# Reading a nanobody's interface with YoeB

The starting design is a 122-residue nanobody, modelled with all three of its binding loops (CDR1, CDR2 and CDR3) against the endoribonuclease YoeB from Ligilactobacillus.

Target: MKLNVTFTTNAWNQMTEVIRTDKRMAKQVIKLIDDTVRNPFSGLGKPEPLKMELQGFWSKRVDKKNRMVYRVTSEAIEIIAIKGHYE

Starting design: QVQLVESGGGLVQAGASLRLSCAASGSIYSYPFYAMGWYRQAPGKQRELVAAIVSPVNVLNYADSVKGRFTISRDRAKNMVYLQMNSLKPEDTAVYYCNFYRIDDAEEKQSWGQGTQVTVSS

Folding the sequences together gives this model.
């Protein structure tokens, strides 16, 4: 059974910007999200649980500079961020 | 850069309360995902997590040893993070450090304050 996918407002804004400006990154993020629905804790992107104060959060690598940060609830994969920081 | 300054430490008797404060300067809003919180280090021991607030989701993480006794909170307008410490025990004696966690260039990074001493006598 597949989990829903939700985005925080920040993650959604990042996704829409990436779709407009970096189609290769957009495709990679979509591929990671699709894989994460099936494999929340394994699979593509070298999934890692984040350390200590971030217990309960996971990341998958989008590229050399960015990780997709997410958490898994009983109902959804919650996408929290896909880029490292704003400029 | 983010700079962190702790205050509020001191010497108290077991059972007492203290409130630690951490003033953050610099831009924490440059990071879409970050956490602020408190670690502590007793002599001869490794630094350990006490409590953290994760953003932009409002997730609070506490060490098991402080659950029910310590409360982390923040004032976003003032860039302040607080640790209310109730029912203090001698085992809580440590230097308490404010912490800023973020992911930058795909690497987990942390910034630290200078620390504030908390001493709990029996």
């Amino acid at each position: 059974m597949k989990l829903n996918v939700t985005f925080t407002t920040n993650a959604w804004n990042q996704m829409t910007e990436v779709i407009r400006t970096d189609k290769r990154m957009a495709k990679q993020v979509i591929k990671l999200i699709d894989d994460t629905v099936r494999n929340p804790f394994s699979g593509l992107g070298k999934p890692e649980p984040l350390k200590m104060e971030l217990q309960g959060f996971w990341s998958k690598r989008v590229d050399k500079k960015n990780r997709m940060v997410y958490r898994v609830t009983s109902e959804a994969i919650e996408i929290i961020a896909i880029k490292g920081h704003y400029e | 850069q983010v700079q962190l300054v702790e205050s509020g430490g001191g010497l108290v008797q077991a059972g007492a309360s203290l409130r630690l404060s951490c003033a953050a300067s610099g831009s924490i809003y440059s990071y879409p995902f970050y956490a602020m919180g408190w670690y502590r280090q007793a002599p001869g021991k490794q630094r350990e997590l006490v409590a953290a607030i994760v953003s932009p989701v409002n997730v609070l993480n506490y060490a098991d040893s402080v659950k029910g006794r310590f409360t982390i909170s923040r004032d976003r307008a003032k860039n302040m993070v607080y640790l209310q410490m109730n029912s203090l025990k001698p085992e809580d004696t440590a230097v308490y450090y404010c912490n800023f966690y973020r992911i930058d260039d795909a690497e987990e990074k942390q910034s630290w304050g200078q620390g504030t001493q908390v001493t709990v006598s029996s």

Numbering runs sequentially along each chain. In CDR1, the binder's Pro32 lies against the target's Gly84, His85 and Tyr86, while Phe33 covers a hydrophobic patch formed by the target's Leu50, Leu54, Phe57, Val69 and Ile80. CDR2 adjoins that patch, framework and loop residues surround the target's Glu53, and CDR3 reaches its Lys65 and Arg67.

All structures and outcomes here are computed, and none has been checked by experiment. Each candidate makes replacements in the current lead, initially the starting design, and is compared with it.

## Around the target's Glu53

Judge the candidate with histidine in place of Asn99 and glutamine in place of Ala106: does binding drop?

Prediction: Yes, it drops. In CDR3, His99 gains a hydrogen bond to the target's Glu53, but Gln106 loses alanine's backbone hydrogen bonds to the target's Lys65 and Arg67. That loss may outweigh the gain, though the replacements are not tested separately.

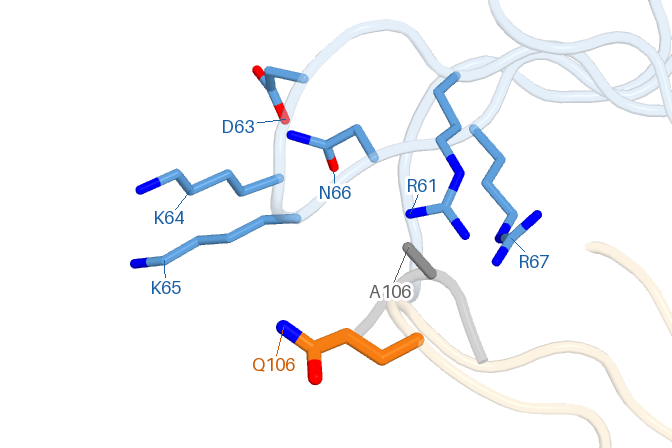
Glutamine in place of Ala106 near the target's Lys65 and Arg67, with the old side chain gray, the new one orange and target residues blue. The close-ups each come from a single predicted structure, whose polar contacts are dashed; the text counts only contacts that most of the models share.

Should I expect histidine in place of Tyr101 to boost binding?

Prediction: No, expect a decline. This CDR3 tyrosine rests against the target's Glu53 and Leu54. With the smaller ring, the candidate cannot be placed reliably, so contacts offer no explanation.

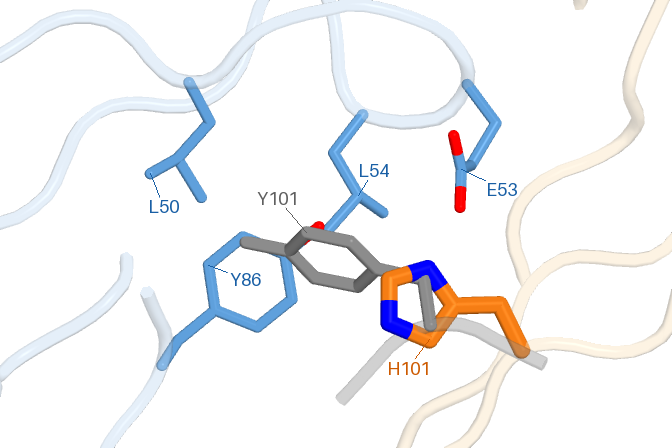
Histidine in place of Tyr101, with the target's Leu50, Glu53 and Leu54.

Will the target be bound less tightly with phenylalanine in place of Tyr31 and histidine in place of Asn61?

Prediction: No, about equally tightly. Phe31 still leans on the target's His85, suggesting that tyrosine's hydroxyl is dispensable. In CDR2, His61 preserves the hydrogen bond to the backbone of the target's Glu53. The starting design remains the current lead.

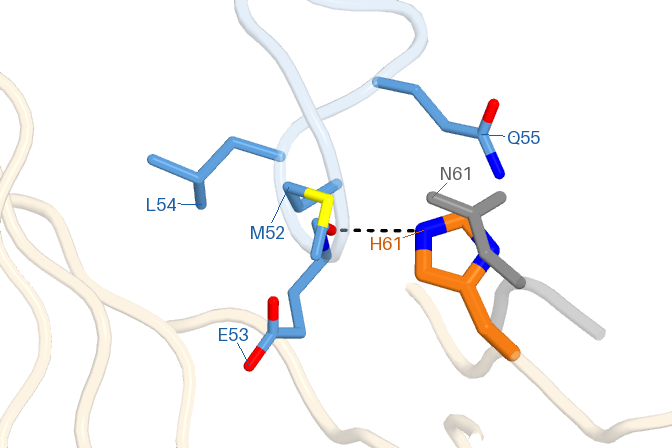
Histidine in place of Asn61, beside the target's Glu53 and Leu54.

## The target's tail and basic patch

Judge histidine in place of Pro32 together with glycine in place of Ala106: does binding drop?

Prediction: No, it climbs, and this candidate becomes the current lead. Proline has neither a backbone NH nor a polar side chain. His32 has both, and hydrogen-bonds to the target's Gln14 and to the backbone of its tail, from Gly84 to Tyr86. Gly106 keeps the backbone bonds to the target's Lys65 and Arg67 and adds one to Arg61. Either replacement, or both, could account for the gain.

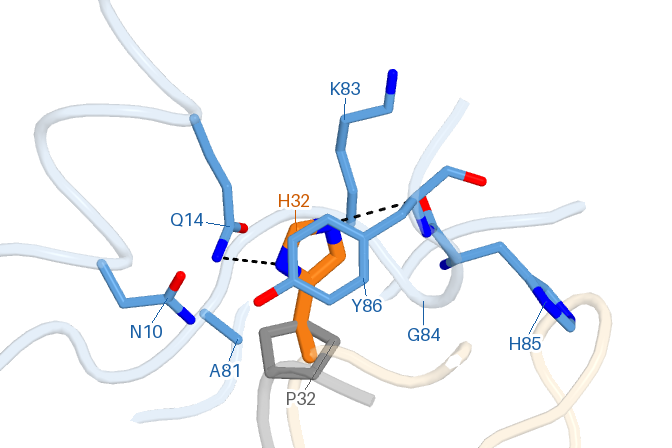
Histidine in place of Pro32, among the target's Gln14, Gly84, His85 and Tyr86.

Should I expect a boost from asparagine in place of Ser30 and aspartate in place of Glu107?

Prediction: No, expect little change. Position 30 bonds to the target's Tyr86 backbone to backbone, which asparagine also manages. The shorter Asp107 gives up glutamate's salt bridges to the target's Arg61 and Arg67, apparently at little cost.

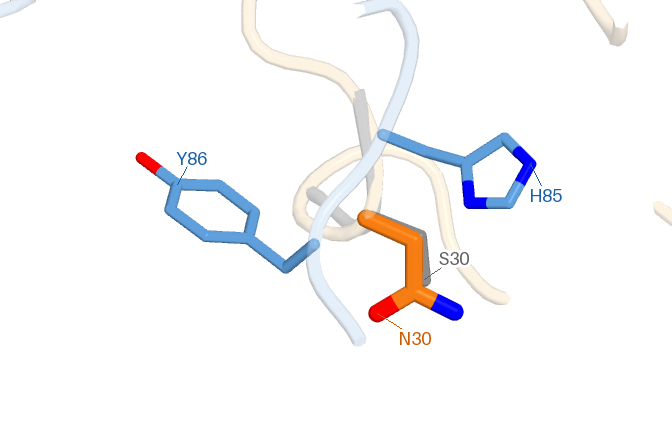
Asparagine in place of Ser30, beside the target's His85 and Tyr86.

Will the target be held less tightly with glutamine in place of Tyr101 and alanine in place of Gly106?

Prediction: Yes, far less tightly. The pair removes a ring lying against the target's Lys51, Glu53 and Leu54, and restores a methyl group where CDR3's backbone meets the basic patch. No dependable binding arrangement emerges, so the blame cannot be divided.

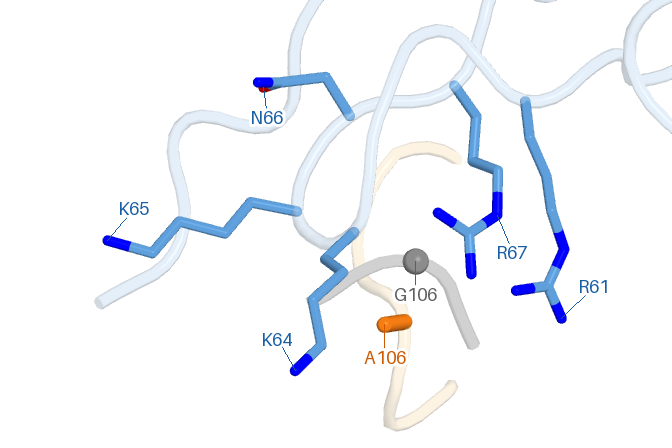
Alanine in place of Gly106, with the target's Arg61, Lys65 and Arg67.

Judge proline in place of Asp104 along with glutamate in place of Asp105: does binding drop?

Prediction: Yes, sharply. In CDR3, Asp104 hydrogen-bonds to the target's His85, whereas Pro104 only grazes the tail. Position 105 is peripheral with either acid. The binder's Ser30 and His32 also lose their bonds to the target's Tyr86 and Gln14, so a stiffened CDR3 may be unsettling CDR1.

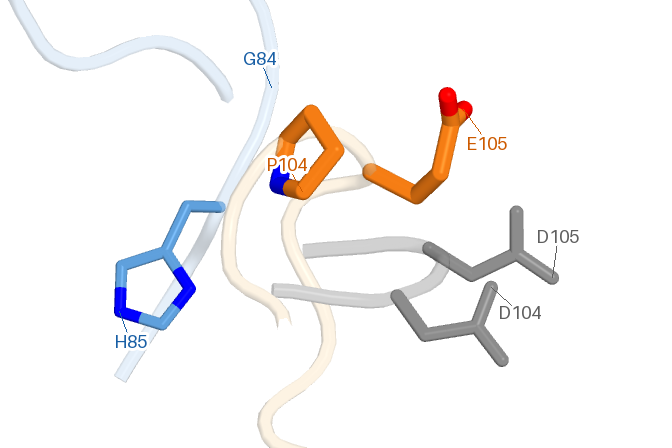
Proline in place of Asp104 and glutamate in place of Asp105 near the target's Gly84 and His85, with the old binder laid onto the new pose.

Should I expect arginine in place of Tyr31 and alanine in place of Asp105 to strengthen binding?

Prediction: No, expect a steep decline. Tyr31 rests on the target's His85, and Asp105 skims its Lys64 and Lys65. Adding positive charge and removing negative charge may suit this basic region poorly, but the candidate's placement is too uncertain to confirm that. The current lead stands.

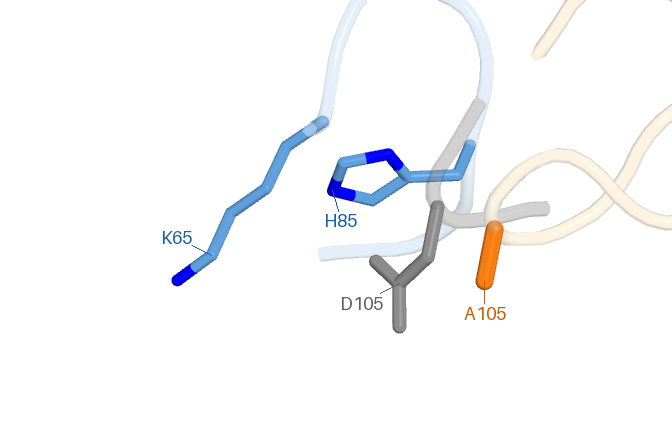
Alanine in place of Asp105, with the target's Lys65 and His85.

## The Glu53 loop and its surroundings

Will the target be bound less tightly with histidine in place of Tyr101, now alongside His32 and Gly106?

Prediction: No, more tightly, making this the current lead. His101 keeps tyrosine's contact with the target's Glu53 and Leu54 and adds a hydrogen bond to Glu53, while the binder's Gln110 loses its own. The same replacement hurt the starting design, so its benefit seems to depend on His32, Gly106 or both.

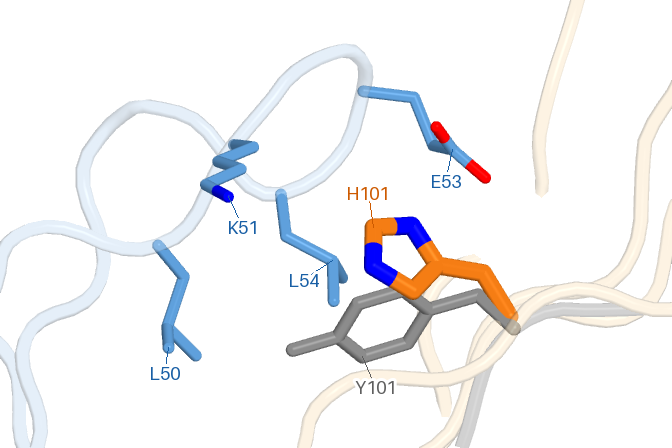
Histidine in place of Tyr101, near the target's Lys51, Glu53 and Leu54.

Judge tryptophan in place of Tyr31 with asparagine in place of Gly106: does binding drop?

Prediction: Yes, heavily. Trp31 leaves the target's His85 and only brushes its Asn10, while Asn106 loses the bonds to the basic patch. The binder's Ser30 and His32 lose backbone bonds to the tail as well. Extra bulk at either site may be responsible.

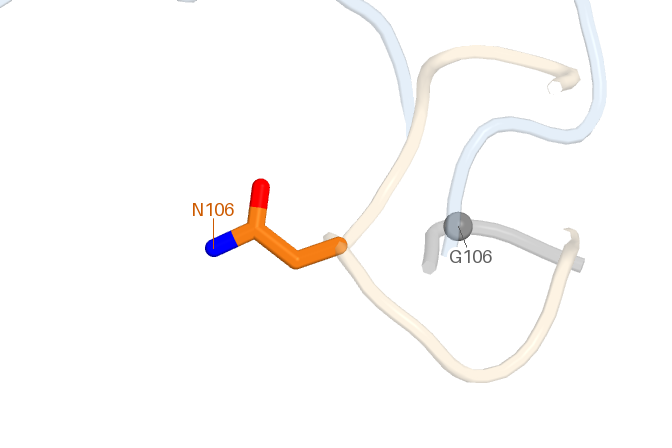
Asparagine in place of Gly106, with the old binder laid onto the new pose and no target residue close enough to draw.

Should I expect a boost from glutamine in place of Tyr29 and phenylalanine in place of Asn99?

Prediction: No, expect a large decline. Gln29 loses tyrosine's faint contact with the target's Tyr86. Phe99 presses against the target's Glu53 but offers its carboxylate no hydrogen bond. The binder's Ser30 and His32 also lose contacts, perhaps because the larger ring nudges the binder aside.

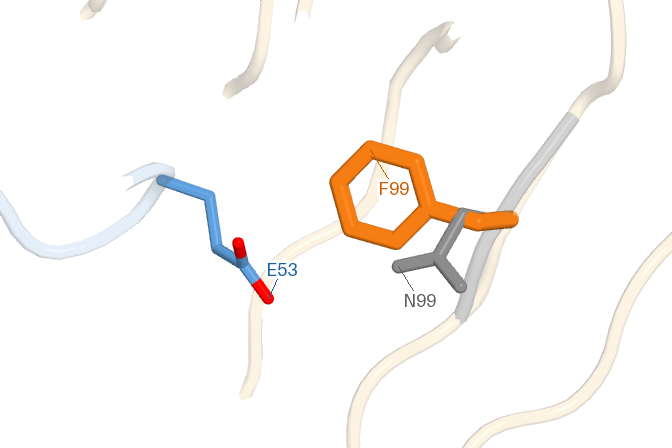
Phenylalanine in place of Asn99 beside the target's Glu53, with the old binder laid onto the new pose.

Will the target be bound less tightly with aspartate in place of Asn61?

Prediction: No, about as tightly. Aspartate lacks asparagine's side-chain donor, and the hydrogen bond to the backbone of the target's Glu53 disappears. That bond seems to contribute little.

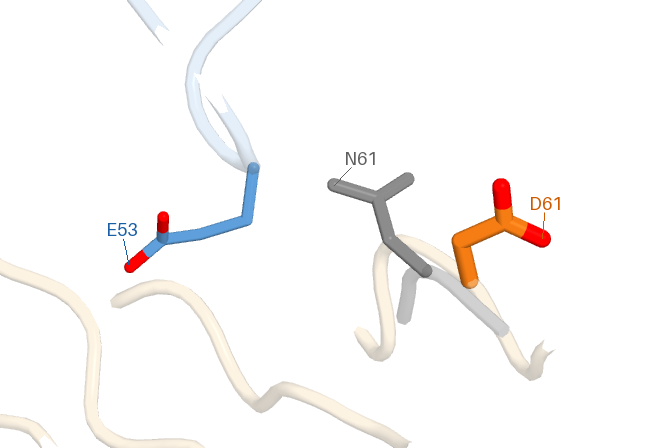
Aspartate in place of Asn61, with the target's Glu53.

Judge phenylalanine in place of Ala35: does binding drop?

Prediction: Yes, steeply. This small CDR1 residue sits directly against the target's Glu53. A phenyl ring probably overfills the space, although the candidate yields no trustworthy pose in which to see a clash. The current lead is unchanged.

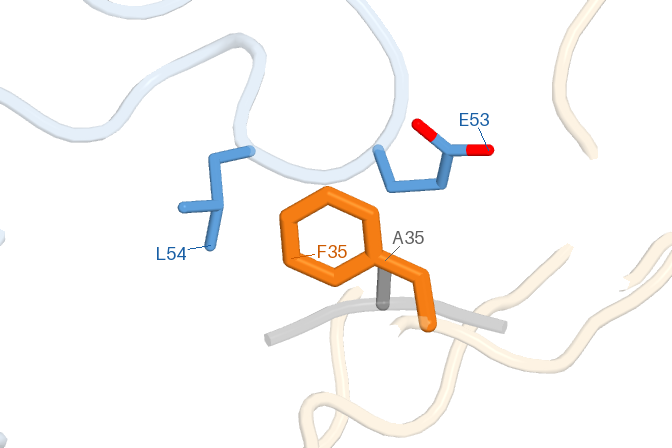
Phenylalanine in place of Ala35, with the target's Glu53 and Leu54.

## The rim of the interface

Should I expect phenylalanine in place of Tyr29 and lysine in place of Glu107 to improve binding?

Prediction: No, expect about the same. Phe29 grazes the target's Tyr86 as tyrosine does. Lys107 reverses the charge and loses the salt bridges to the target's Arg61 and Arg67, again suggesting that they are optional.

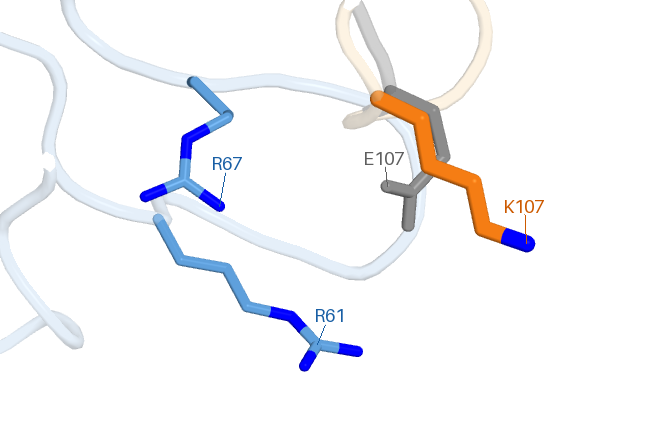
Lysine in place of Glu107, with the target's Arg61 and Arg67.

Will the target be held less tightly with leucine in place of both Val57 and Gln110?

Prediction: No, more tightly, and both replacements join the current lead. In CDR2, Leu57 meets the target's Phe57 and Ile80 as valine does, with a larger nonpolar side chain. In CDR3, Leu110 gives the target's Met52 a hydrophobic partner instead of a polar one. The binder's Trp112 also reaches Met52, and its Asn99 now hydrogen-bonds to Glu53. Better nonpolar fit is a plausible cause, though neither leucine is tested alone.

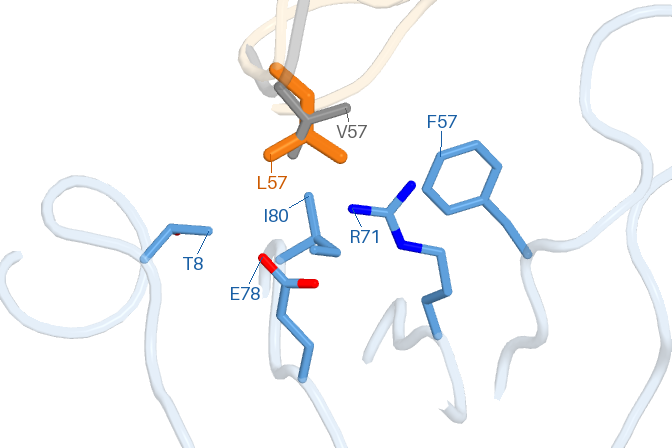
Leucine in place of Val57, near the target's Phe57, Arg71 and Ile80.

Judge alanine in place of Gly106 on its own: does binding drop?

Prediction: Yes, greatly. The backbone bonds to the target's Arg61, Lys65 and Arg67 vanish, the binder shifts, and CDR1 loses contacts with the target's Gln14, His85 and Tyr86. Alanine bonds to Lys65 and Arg67 in the starting design, so the need for glycine's small size or flexibility appears to come with the other replacements.

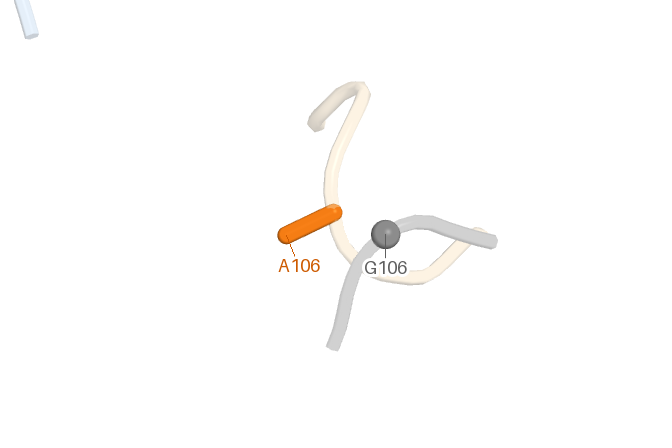
Alanine in place of Gly106, with the old binder laid onto the new pose and no target residue within drawing range.

## What the target wants

The best design carries His32, Leu57, His101, Gly106 and Leu110. It is predicted to bind far better than the start, through a confidently modelled interface.

Final design: QVQLVESGGGLVQAGASLRLSCAASGSIYSYHFYAMGWYRQAPGKQRELVAAIVSPLNVLNYADSVKGRFTISRDRAKNMVYLQMNSLKPEDTAVYYCNFHRIDDGEEKLSWGQGTQVTVSS

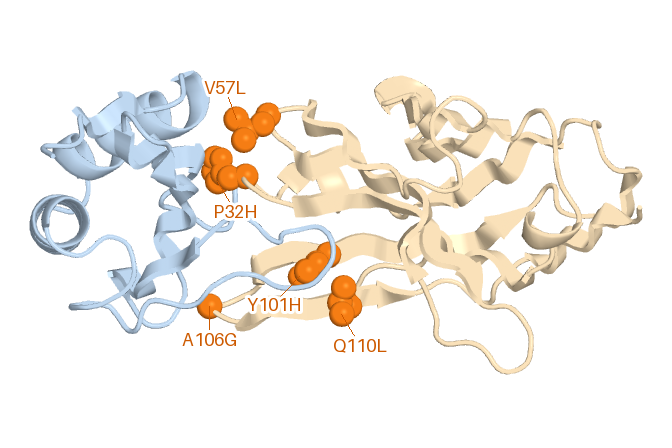
The whole final complex, with the target pale blue, the binder pale orange and side chains that differ from the start as orange spheres.

The predictions favor a binder that hydrogen-bonds to the target's tail through His32 and the backbone of Ser30, with tyrosine or phenylalanine at 31 and Asp104 retained. The target's hydrophobic patch suits nonpolar partners such as Phe33, Val54 and Leu57, as its Met52 suits Leu110. Its Glu53 is best served by the donors Tyr39, Asn99 and His101, with a small residue at 35.

With His32 present, the predictions favor glycine at 106, whose backbone meets the target's basic patch. Position 61 and the salt bridges from 107 appear more forgiving. They disfavor bulk at 35 and any larger residue tried in place of Gly106. Proline at 104, phenylalanine at 99, and arginine or tryptophan at 31 also look risky, though each is seen only as part of a pair.